# A helical minibinder against an FHA domain-containing protein

The starting design is an 80-residue minibinder that lays two helices across a patch of loops and strands on its target, an FHA domain-containing protein from Thermomonosporaceae. All structures and binding effects described here come from computation, not measurement.

Target sequence: MCPYCEAVLSNPGAAQCDSCLRPLPQKGGTPVLRIQFPTGELKVSVGQHLVLGRDAGQSPVAATFTQYDNVSRRHSTLWLDPSGTAWVRDEGSTNGTFVNGERLPRGVEAPIRDGDQLRLAADVTGTVQLS

Starting design: NFAGMSPAAVRARMRRERQAIPDVREWIVRMGRRFARRIAAAGGAGAAEERREERRFLRSARRSIRNYKRNLRELRRMLQ

This is the structural model for those sequences.
Amino acid sequence: MCPYCEAVLSNPGAAQCDSCLRPLPQKGGTPVLRIQFPTGELKVSVGQHLVLGRDAGQSPVAATFTQYDNVSRRHSTLWLDPSGTAWVRDEGSTNGTFVNGERLPRGVEAPIRDGDQLRLAADVTGTVQLS
Amino acid sequence: NFAGMSPAAVRARMRRERQAIPDVREWIVRMGRRFARRIAAAGGAGAAEERREERRFLRSARRSIRNYKRNLRELRRMLQ
Repeated sequence: MCPYCEAVLSNPGAAQCDSCLRPLPQKGGTPVLRIQFPTGELKVSVGQHLVLGRDAGQSPVAATFTQYDNVSRRHSTLWLDPSGTAWVRDEGSTNGTFVNGERLPRGVEAPIRDGDQLRLAADVTGTVQLS
Repeated sequence: NFAGMSPAAVRARMRRERQAIPDVREWIVRMGRRFARRIAAAGGAGAAEERREERRFLRSARRSIRNYKRNLRELRRMLQ
């Protein structure tokens, strides 16, 4: 379906919508969410929910955050939905989850976009790359 | 599930739940302004995409408020 006019595409791989004539996004297939933290890059695939935090029992990427004692054991969750939209939710962290400097209320799912700054606590900042 | 919490812990959690509701309402207002700016800047099909994203955001935010209210009812019951 065309993301602009919502017409059903006669060719799903076309570079241009045959209804509204707009160029269609060419992202090389499946969307991927990447976050560039100082301690490493994290990757989230479509359908995956990735918990960020210091506790290896709750987060598969705890190694990225072990040096940051101000990051909660279960701090935030990132995911990428099938439409290609990336989301973040604060899991009740002590020191907060921030998108572009604005603190998320606990448990609210907020969209994040390519180029956004995701910050955990006072100073653990990652750059969002959404392709 | 709040099982096993002391009355002091229950009261502390209730204060956090109560504060979360106005925090989310204020967040909804700020995000609405941000969506309005993005809609105006985008125009056309981009504006439609922004409106769809805003609707998803609002559904999530409203669900969070319902969850806080449910949690408050349960926590209040535990003190009785």

On the binder's first helix, Val24 and Trp27 cover a nonpolar stretch of target loop formed by Leu104, Pro105 and Val108. Binder Glu17 pairs with target Arg106, and binder Arg30 and Arg34 pair with target Glu102. The second helix hydrogen-bonds to the loop's backbone through binder Ser60, Ser64 and Tyr68, and also reaches target Thr85, Trp87 and Arg113. Each round makes replacements in the parent, meaning the best design so far, and is judged against it.

## Round 1: Arg13 to Ala

With Arg13 to Ala, the binder is predicted to bind about as strongly as the parent. Arg13, on the first helix, sits near the like charge of target Arg106, while alanine makes no lasting contact. Any repulsion relieved seems too small to matter, and the parent stays.

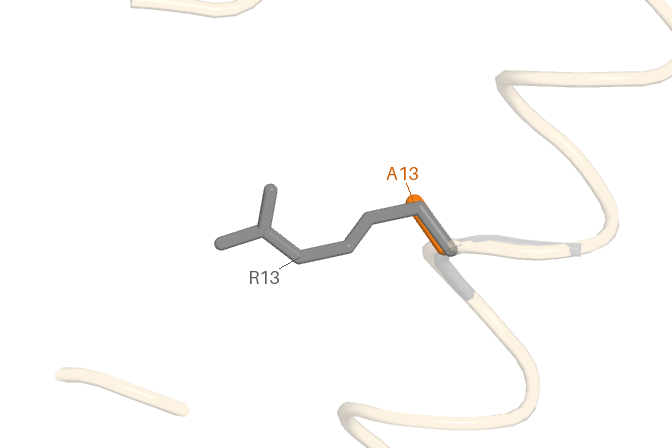
Arg13 to Ala, with the old binder laid onto the new pose, the old side chain gray and the new one orange; target residues, blue in close-ups, are too distant to be drawn here. Dashes in these pictures mark polar contacts in a single prediction; the discussion ignores those that don't recur across predictions.

## Round 2: Arg38 to Gln and Arg56 to Met

Predicted affinity for Arg38 to Gln with Arg56 to Met declines from the parent's. In the parent, Arg38 rests against target Arg113 despite their like charges, and Arg56 lies on target Trp87. The variant cannot be placed reliably on the target, so contacts do not explain the decline. Neither replacement is kept.

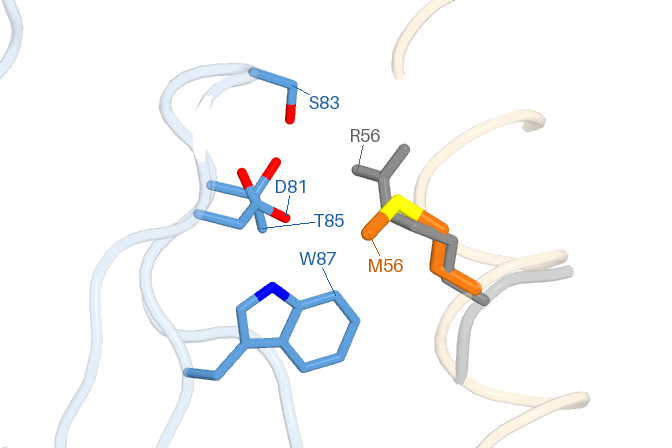
Arg56 to Met, with target Asp81, Ser83, Thr85 and Trp87.

## Round 3: Val24 to Phe and Ser60 to Leu

For Val24 to Phe with Ser60 to Leu, the computed change in binding is a decrease. Binder Val24 fits against target Pro105 and Val108, and binder Ser60 hydrogen-bonds to the backbone of target Glu109. Both replacements add bulk, and leucine has no hydroxyl. Either could hurt, but the variant's pose is uncertain. The parent stays.

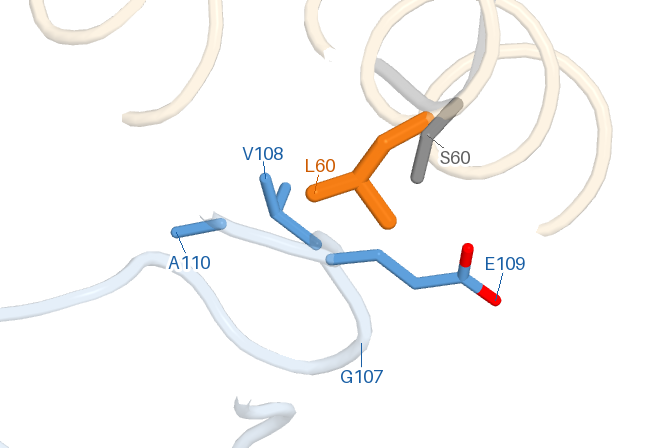
Ser60 to Leu, laid onto the parent's pose, with target Gly107, Val108, Glu109 and Ala110.

## Round 4: Glu53 to Arg and Ser64 to Ala

The variant carrying Glu53 to Arg and Ser64 to Ala shows greatly improved predicted binding. On the second helix, Glu53 touches target Thr85 and forms a salt bridge with target Arg113. Arginine gives up that bridge and sits near a like charge, but hydrogen-bonds to target Thr85 and lays its long side chain against target Trp87. Ala64 loses serine's bond to the backbone of target Gly107 and only grazes the loop.

Elsewhere, binder Phe35, Arg56 and Phe57 gain packing against target Pro111, Trp79 and Val108, respectively. A closer overall fit probably outweighs the lost polar contacts, though neither replacement can be credited alone. This variant becomes the parent.

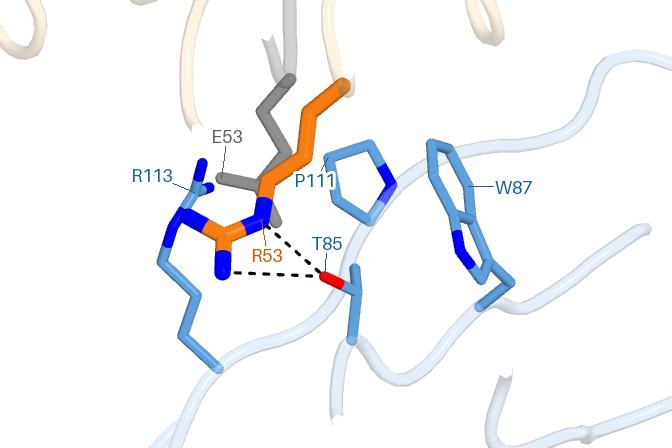
Glu53 to Arg, with target Thr85, Trp87, Pro111 and Arg113.

## Round 5: Glu17 to Asp and Arg30 to Lys

For Glu17 to Asp with Arg30 to Lys, the predicted outcome is a large loss of affinity. Both first-helix positions keep their salt bridges, to target Arg106 and Glu102 respectively. Binder Arg16 takes over from Arg13 as the like charge near target Arg106, and binder Arg63 loses a bridge to target Glu109. These modest changes do not readily explain so large a loss. The pair is dropped.

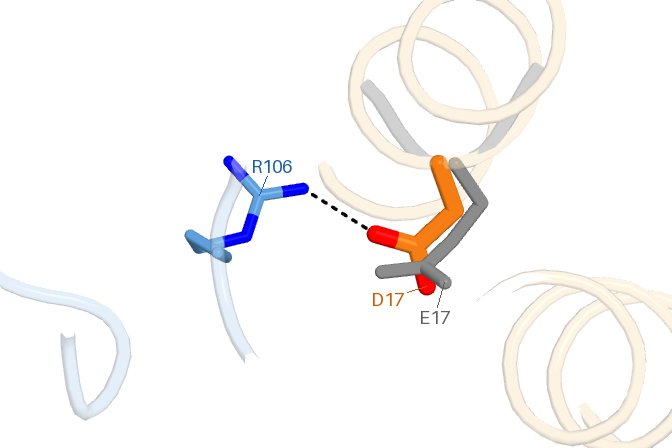
Glu17 to Asp, with target Arg106.

## Round 6: Arg56 to Gly and Tyr68 to His

With Arg56 to Gly and Tyr68 to His, the binder is expected to bind far more weakly than the parent. Arg56 lies against target Trp79 and Trp87 and pairs with target Asp81 and Glu109, whereas glycine only brushes Trp87. His68 preserves tyrosine's contacts with target Arg106. The binder shifts, parting its Glu17 from target Arg106 and its Phe35 from target Pro111. Glycine, which also tends to destabilize helices, is the likelier cause, but is not tested alone. The parent stays.

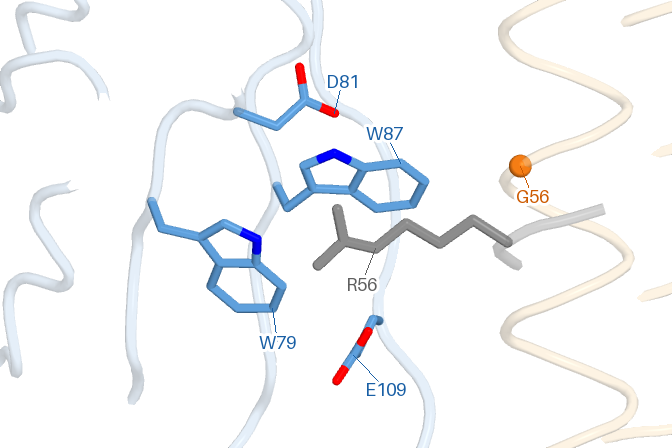
Arg56 to Gly, with target Trp79, Asp81, Trp87 and Glu109.

## Round 7: Ser60 to Tyr

Modelled affinity for Ser60 to Tyr falls far below the parent's. Serine's hydrogen bond to the backbone of target Glu109 disappears, and the ring reaches target Trp79 and Trp87, hydrogen-bonding to the former. Meanwhile binder Arg56 loses target Trp79 and Glu109, and binder Phe57 moves from target Val108 to Trp87. Tyrosine appears to gain its contacts at its neighbors' expense, and it is not kept.

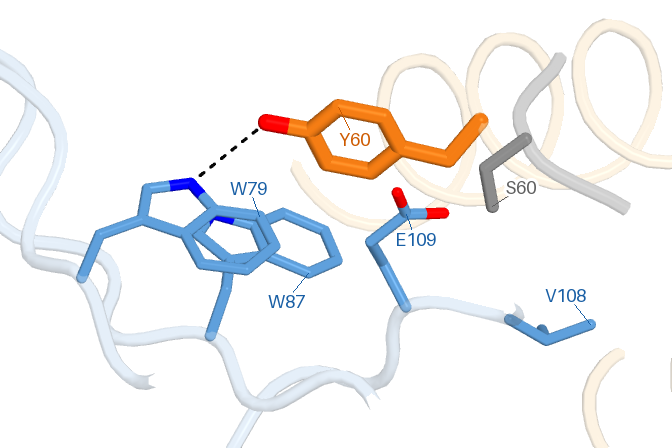
Ser60 to Tyr, with target Trp79, Trp87, Val108 and Glu109.

## Round 8: Arg30 to Glu and Arg63 to Leu

For Arg30 to Glu with Arg63 to Leu, the computed change in binding is essentially none. Position 30 goes from pairing with target Glu102 to facing it with a like charge, and position 63 loses its bridge to target Glu109. Both bridges seem dispensable, perhaps because water competes well for these charges. The parent stays.

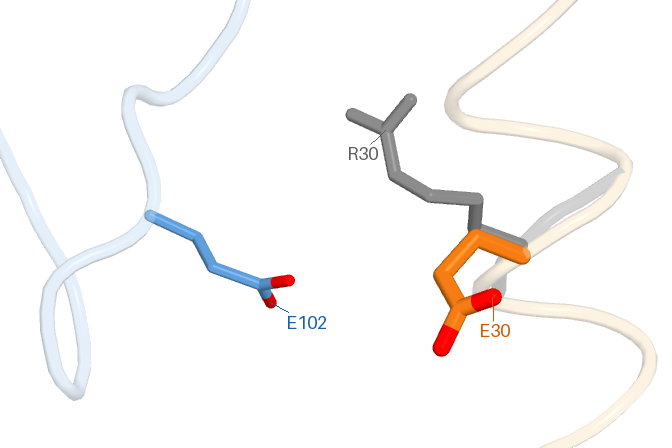
Arg30 to Glu, with target Glu102.

## Round 9: Ser60 to Thr and Ala64 to Ile

The variant with Ser60 to Thr and Ala64 to Ile shows sharply reduced predicted binding. In the parent, these small residues face the target loop from Arg106 to Glu109. Larger, beta-branched side chains may crowd it, and they suit a helix less well. No dependable pose emerges to check either idea, and both replacements are dropped.

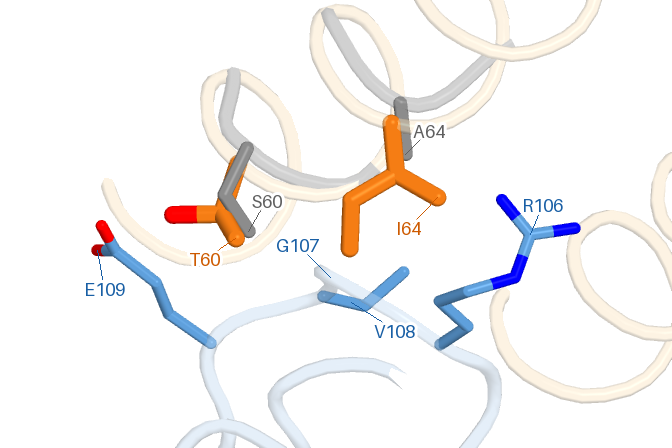
Ser60 to Thr and Ala64 to Ile, laid onto the parent's pose, with target Arg106, Gly107, Val108 and Glu109.

## Round 10: Arg34 to Val

For Arg34 to Val, the predicted outcome is a loss of affinity. Arginine reaches from the first helix to form a salt bridge with target Glu102, while the short, nonpolar valine finds no stable partner. This suggests that Arg34 matters more than binder Arg30, although they share that glutamate. The parent keeps Arg34.

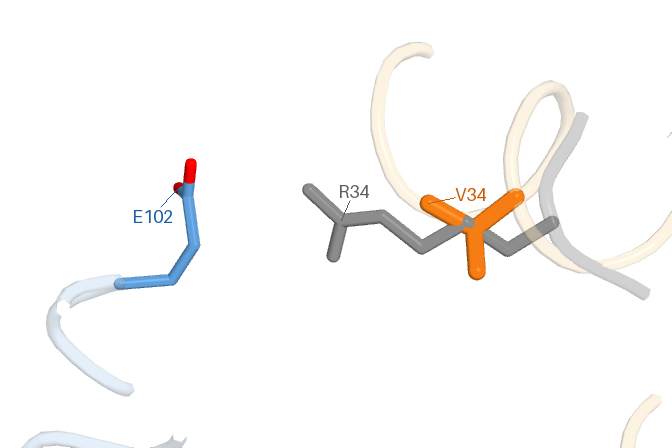
Arg34 to Val, with target Glu102.

## Round 11: Arg53 to Phe

With Arg53 to Phe, the binder is predicted to bind far more weakly than the parent. Phenylalanine cannot make arginine's hydrogen bond, and it leaves target Thr85 and Trp87 for target Pro111, Ile112 and Arg113. The pose shifts: the first helix gains contacts at target Asn100 and Glu102, but binder Val24, Phe35 and Arg38 lose packing on target Val108, Pro111 and Arg113. Arg53 may therefore help set how the whole binder sits, and it stays.

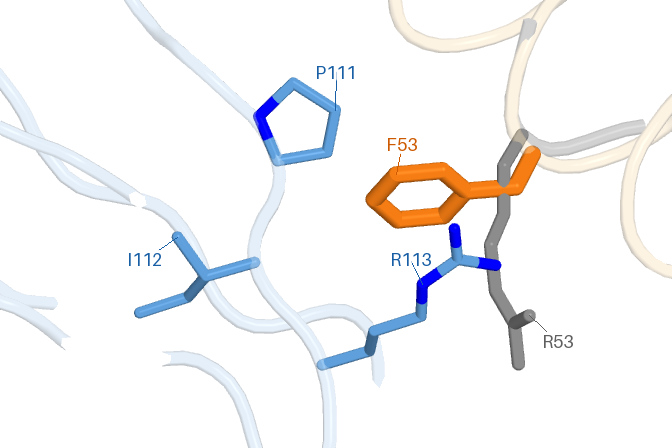
Arg53 to Phe, with the old binder laid onto the new pose, beside target Pro111, Ile112 and Arg113.

## Round 12: Arg63 to Ala

Predicted affinity for Arg63 to Ala shows no real departure from the parent's. The salt bridge to target Glu109 goes, and alanine makes no consistent contact in its place. As in round 8, this second-helix bridge appears to contribute little. The parent is unchanged.

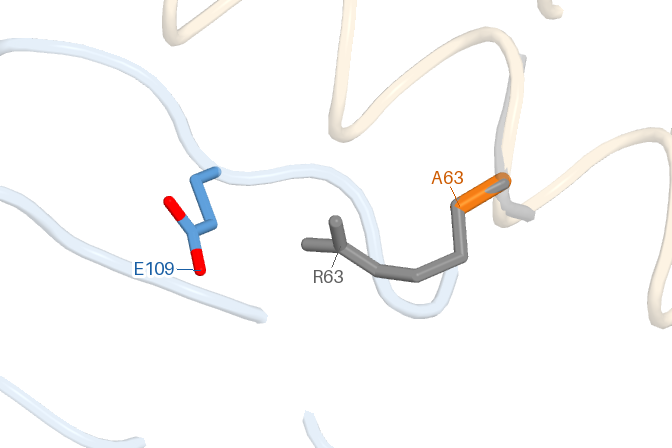
Arg63 to Ala, with target Glu109.

## Round 13: Glu50 to Gln and Arg63 to Lys

For Glu50 to Gln with Arg63 to Lys, the computed change in binding is negligible. Their respective bridges to target Arg113 and Glu109 vanish, and binder Arg53 no longer sits near the like charge of target Arg113. Either the bridges are worth little or reduced repulsion offsets their loss. Neither replacement is carried forward.

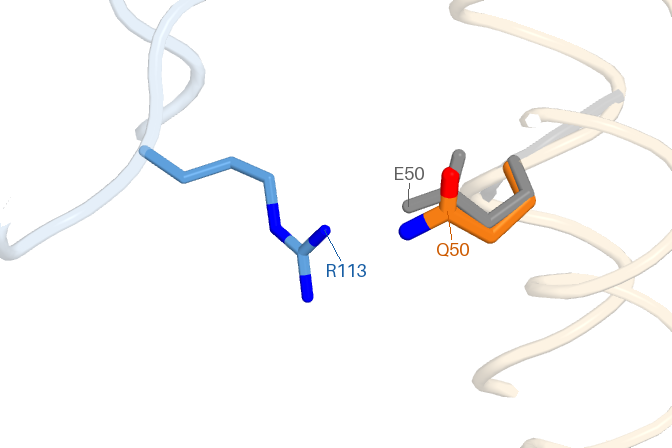
Glu50 to Gln, with target Arg113.

## Round 14: Phe35 to Leu and Ser60 to Tyr

The variant combining Phe35 to Leu and Ser60 to Tyr shows much weaker modelled binding. In the parent, Phe35 rests on target Pro111 and Ser60 bonds to the backbone of target Glu109. The variant has no trustworthy pose to compare. Tyrosine alone is very costly in round 7 and could account for this result, leaving leucine's effect unknown. The parent stays.

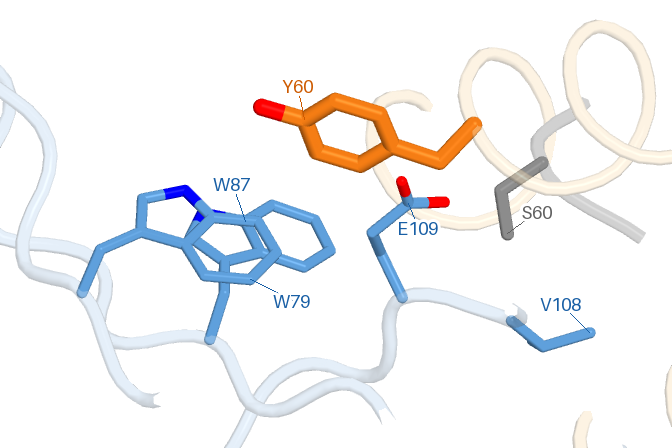
Ser60 to Tyr, with target Trp79, Trp87, Val108 and Glu109.

## Round 15: Arg53 to Ser and Tyr68 to Asp

For Arg53 to Ser with Tyr68 to Asp, the predicted outcome is a large loss of affinity. Serine still touches target Trp87 but loses target Thr85. Aspartate trades tyrosine's packing and backbone hydrogen bond at target Arg106 for a salt bridge to the same residue, and binder Arg56 loses its bridge to target Asp81. The new charge pair apparently cannot cover these losses, though the blame cannot be divided between the replacements. Both are dropped.

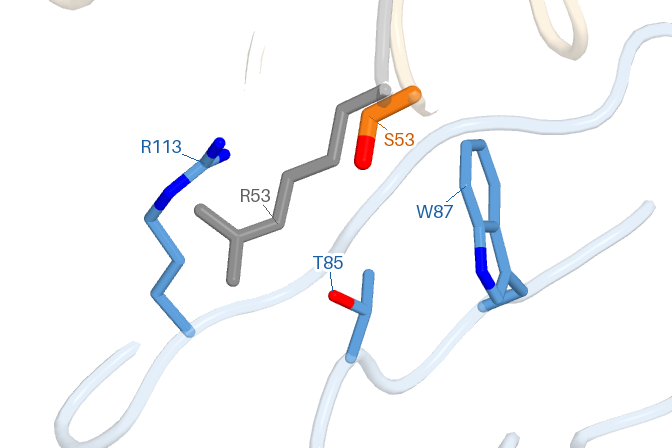
Arg53 to Ser, with target Thr85, Trp87 and Arg113.

## Round 16: Arg34 to His

With Arg34 to His, the binder is expected to bind more weakly than the parent. Histidine still reaches target Glu102, but through a hydrogen bond instead of a salt bridge. Since histidine is shorter and mostly neutral, this result and the valine result together suggest a need for a long, positive side chain. Arg34 stays.

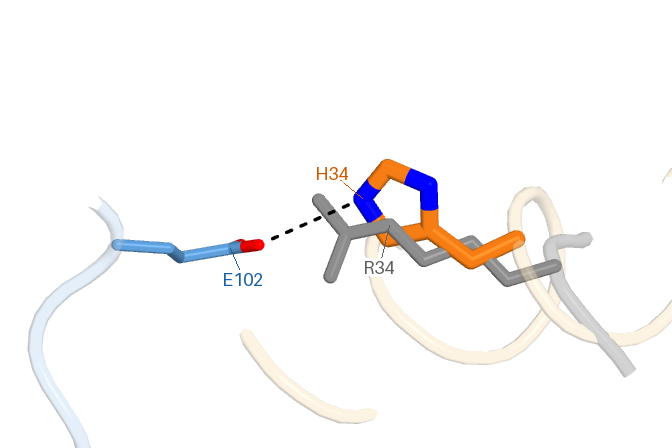
Arg34 to His, with target Glu102.

## Round 17: Arg56 to His

Predicted affinity for Arg56 to His improves on the parent's. Arginine lies against target Trp79 and Trp87 and pairs with target Asp81 and Glu109. Histidine keeps only the Trp87 packing and a hydrogen bond to Glu109, so the contacts alone do not explain the gain. A compact ring may fit the tryptophan while giving up less flexibility, or may ease charge crowding beside binder Arg52 and Arg53. The replacement is kept.

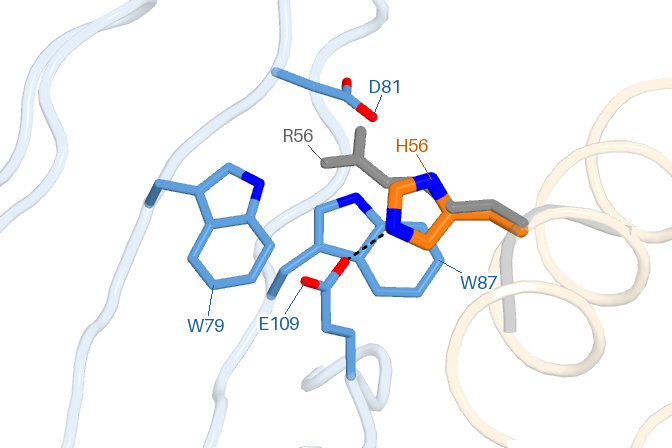
Arg56 to His, with target Trp79, Asp81, Trp87 and Glu109.

## The resulting design: Glu53 to Arg, Arg56 to His and Ser64 to Ala

The best design overall carries the replacements from rounds 4 and 17. It is predicted to bind far more strongly than the start, and its interface is modelled with confidence.

Final design: NFAGMSPAAVRARMRRERQAIPDVREWIVRMGRRFARRIAAAGGAGAAEERRRERHFLRSARRAIRNYKRNLRELRRMLQ

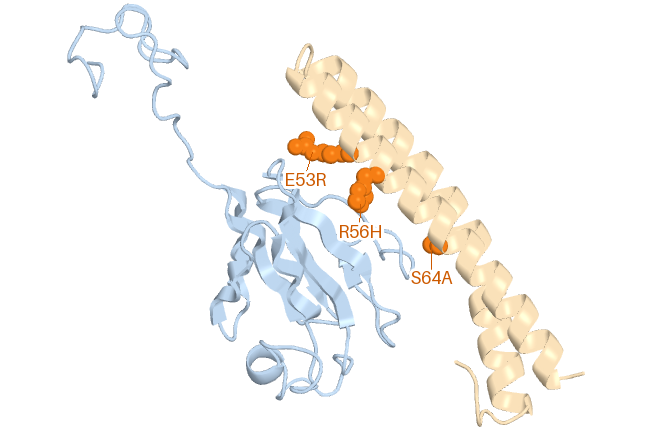
The final complex, with the target pale blue, the binder pale orange, and the replaced side chains Arg53, His56 and Ala64 as orange spheres.

## What this target wants from a binder

The predictions favor a second helix that fits closely against target Thr85, Trp87 and the loop from Arg106 to Glu109. At binder position 53 they favor arginine, which combines reach, packing and a hydrogen bond. At position 56 they prefer histidine to arginine, with both touching target Trp87 and offering a polar group to target Glu109. Positions 60 and 64 do best with small residues: serine to bond to the loop backbone, and alanine beside it, although position 64 is never varied alone.

On the first helix, the predictions favor Arg34 opposite target Glu102. Binder Val24, Trp27 and Phe35, together with Phe57 and Ala61 on the second helix, cover the target's nonpolar Leu104, Pro105, Val108 and Pro111, while binder Tyr68 holds target Arg106. These contacts look worth preserving, but their individual value is untested. Binder positions 13, 30, 50 and 63 tolerate the charge removals or reversal tried, so a modelled salt bridge need not be an important one.

The predictions argue against bulk at binder position 60, phenylalanine at 53 and shorter, uncharged residues at 34. Paired replacements also cast doubt on glycine at 56 and on shortening positions 17 and 30 together, even with their charges preserved. A new contact seems of little use against this target if it unseats the packing around it.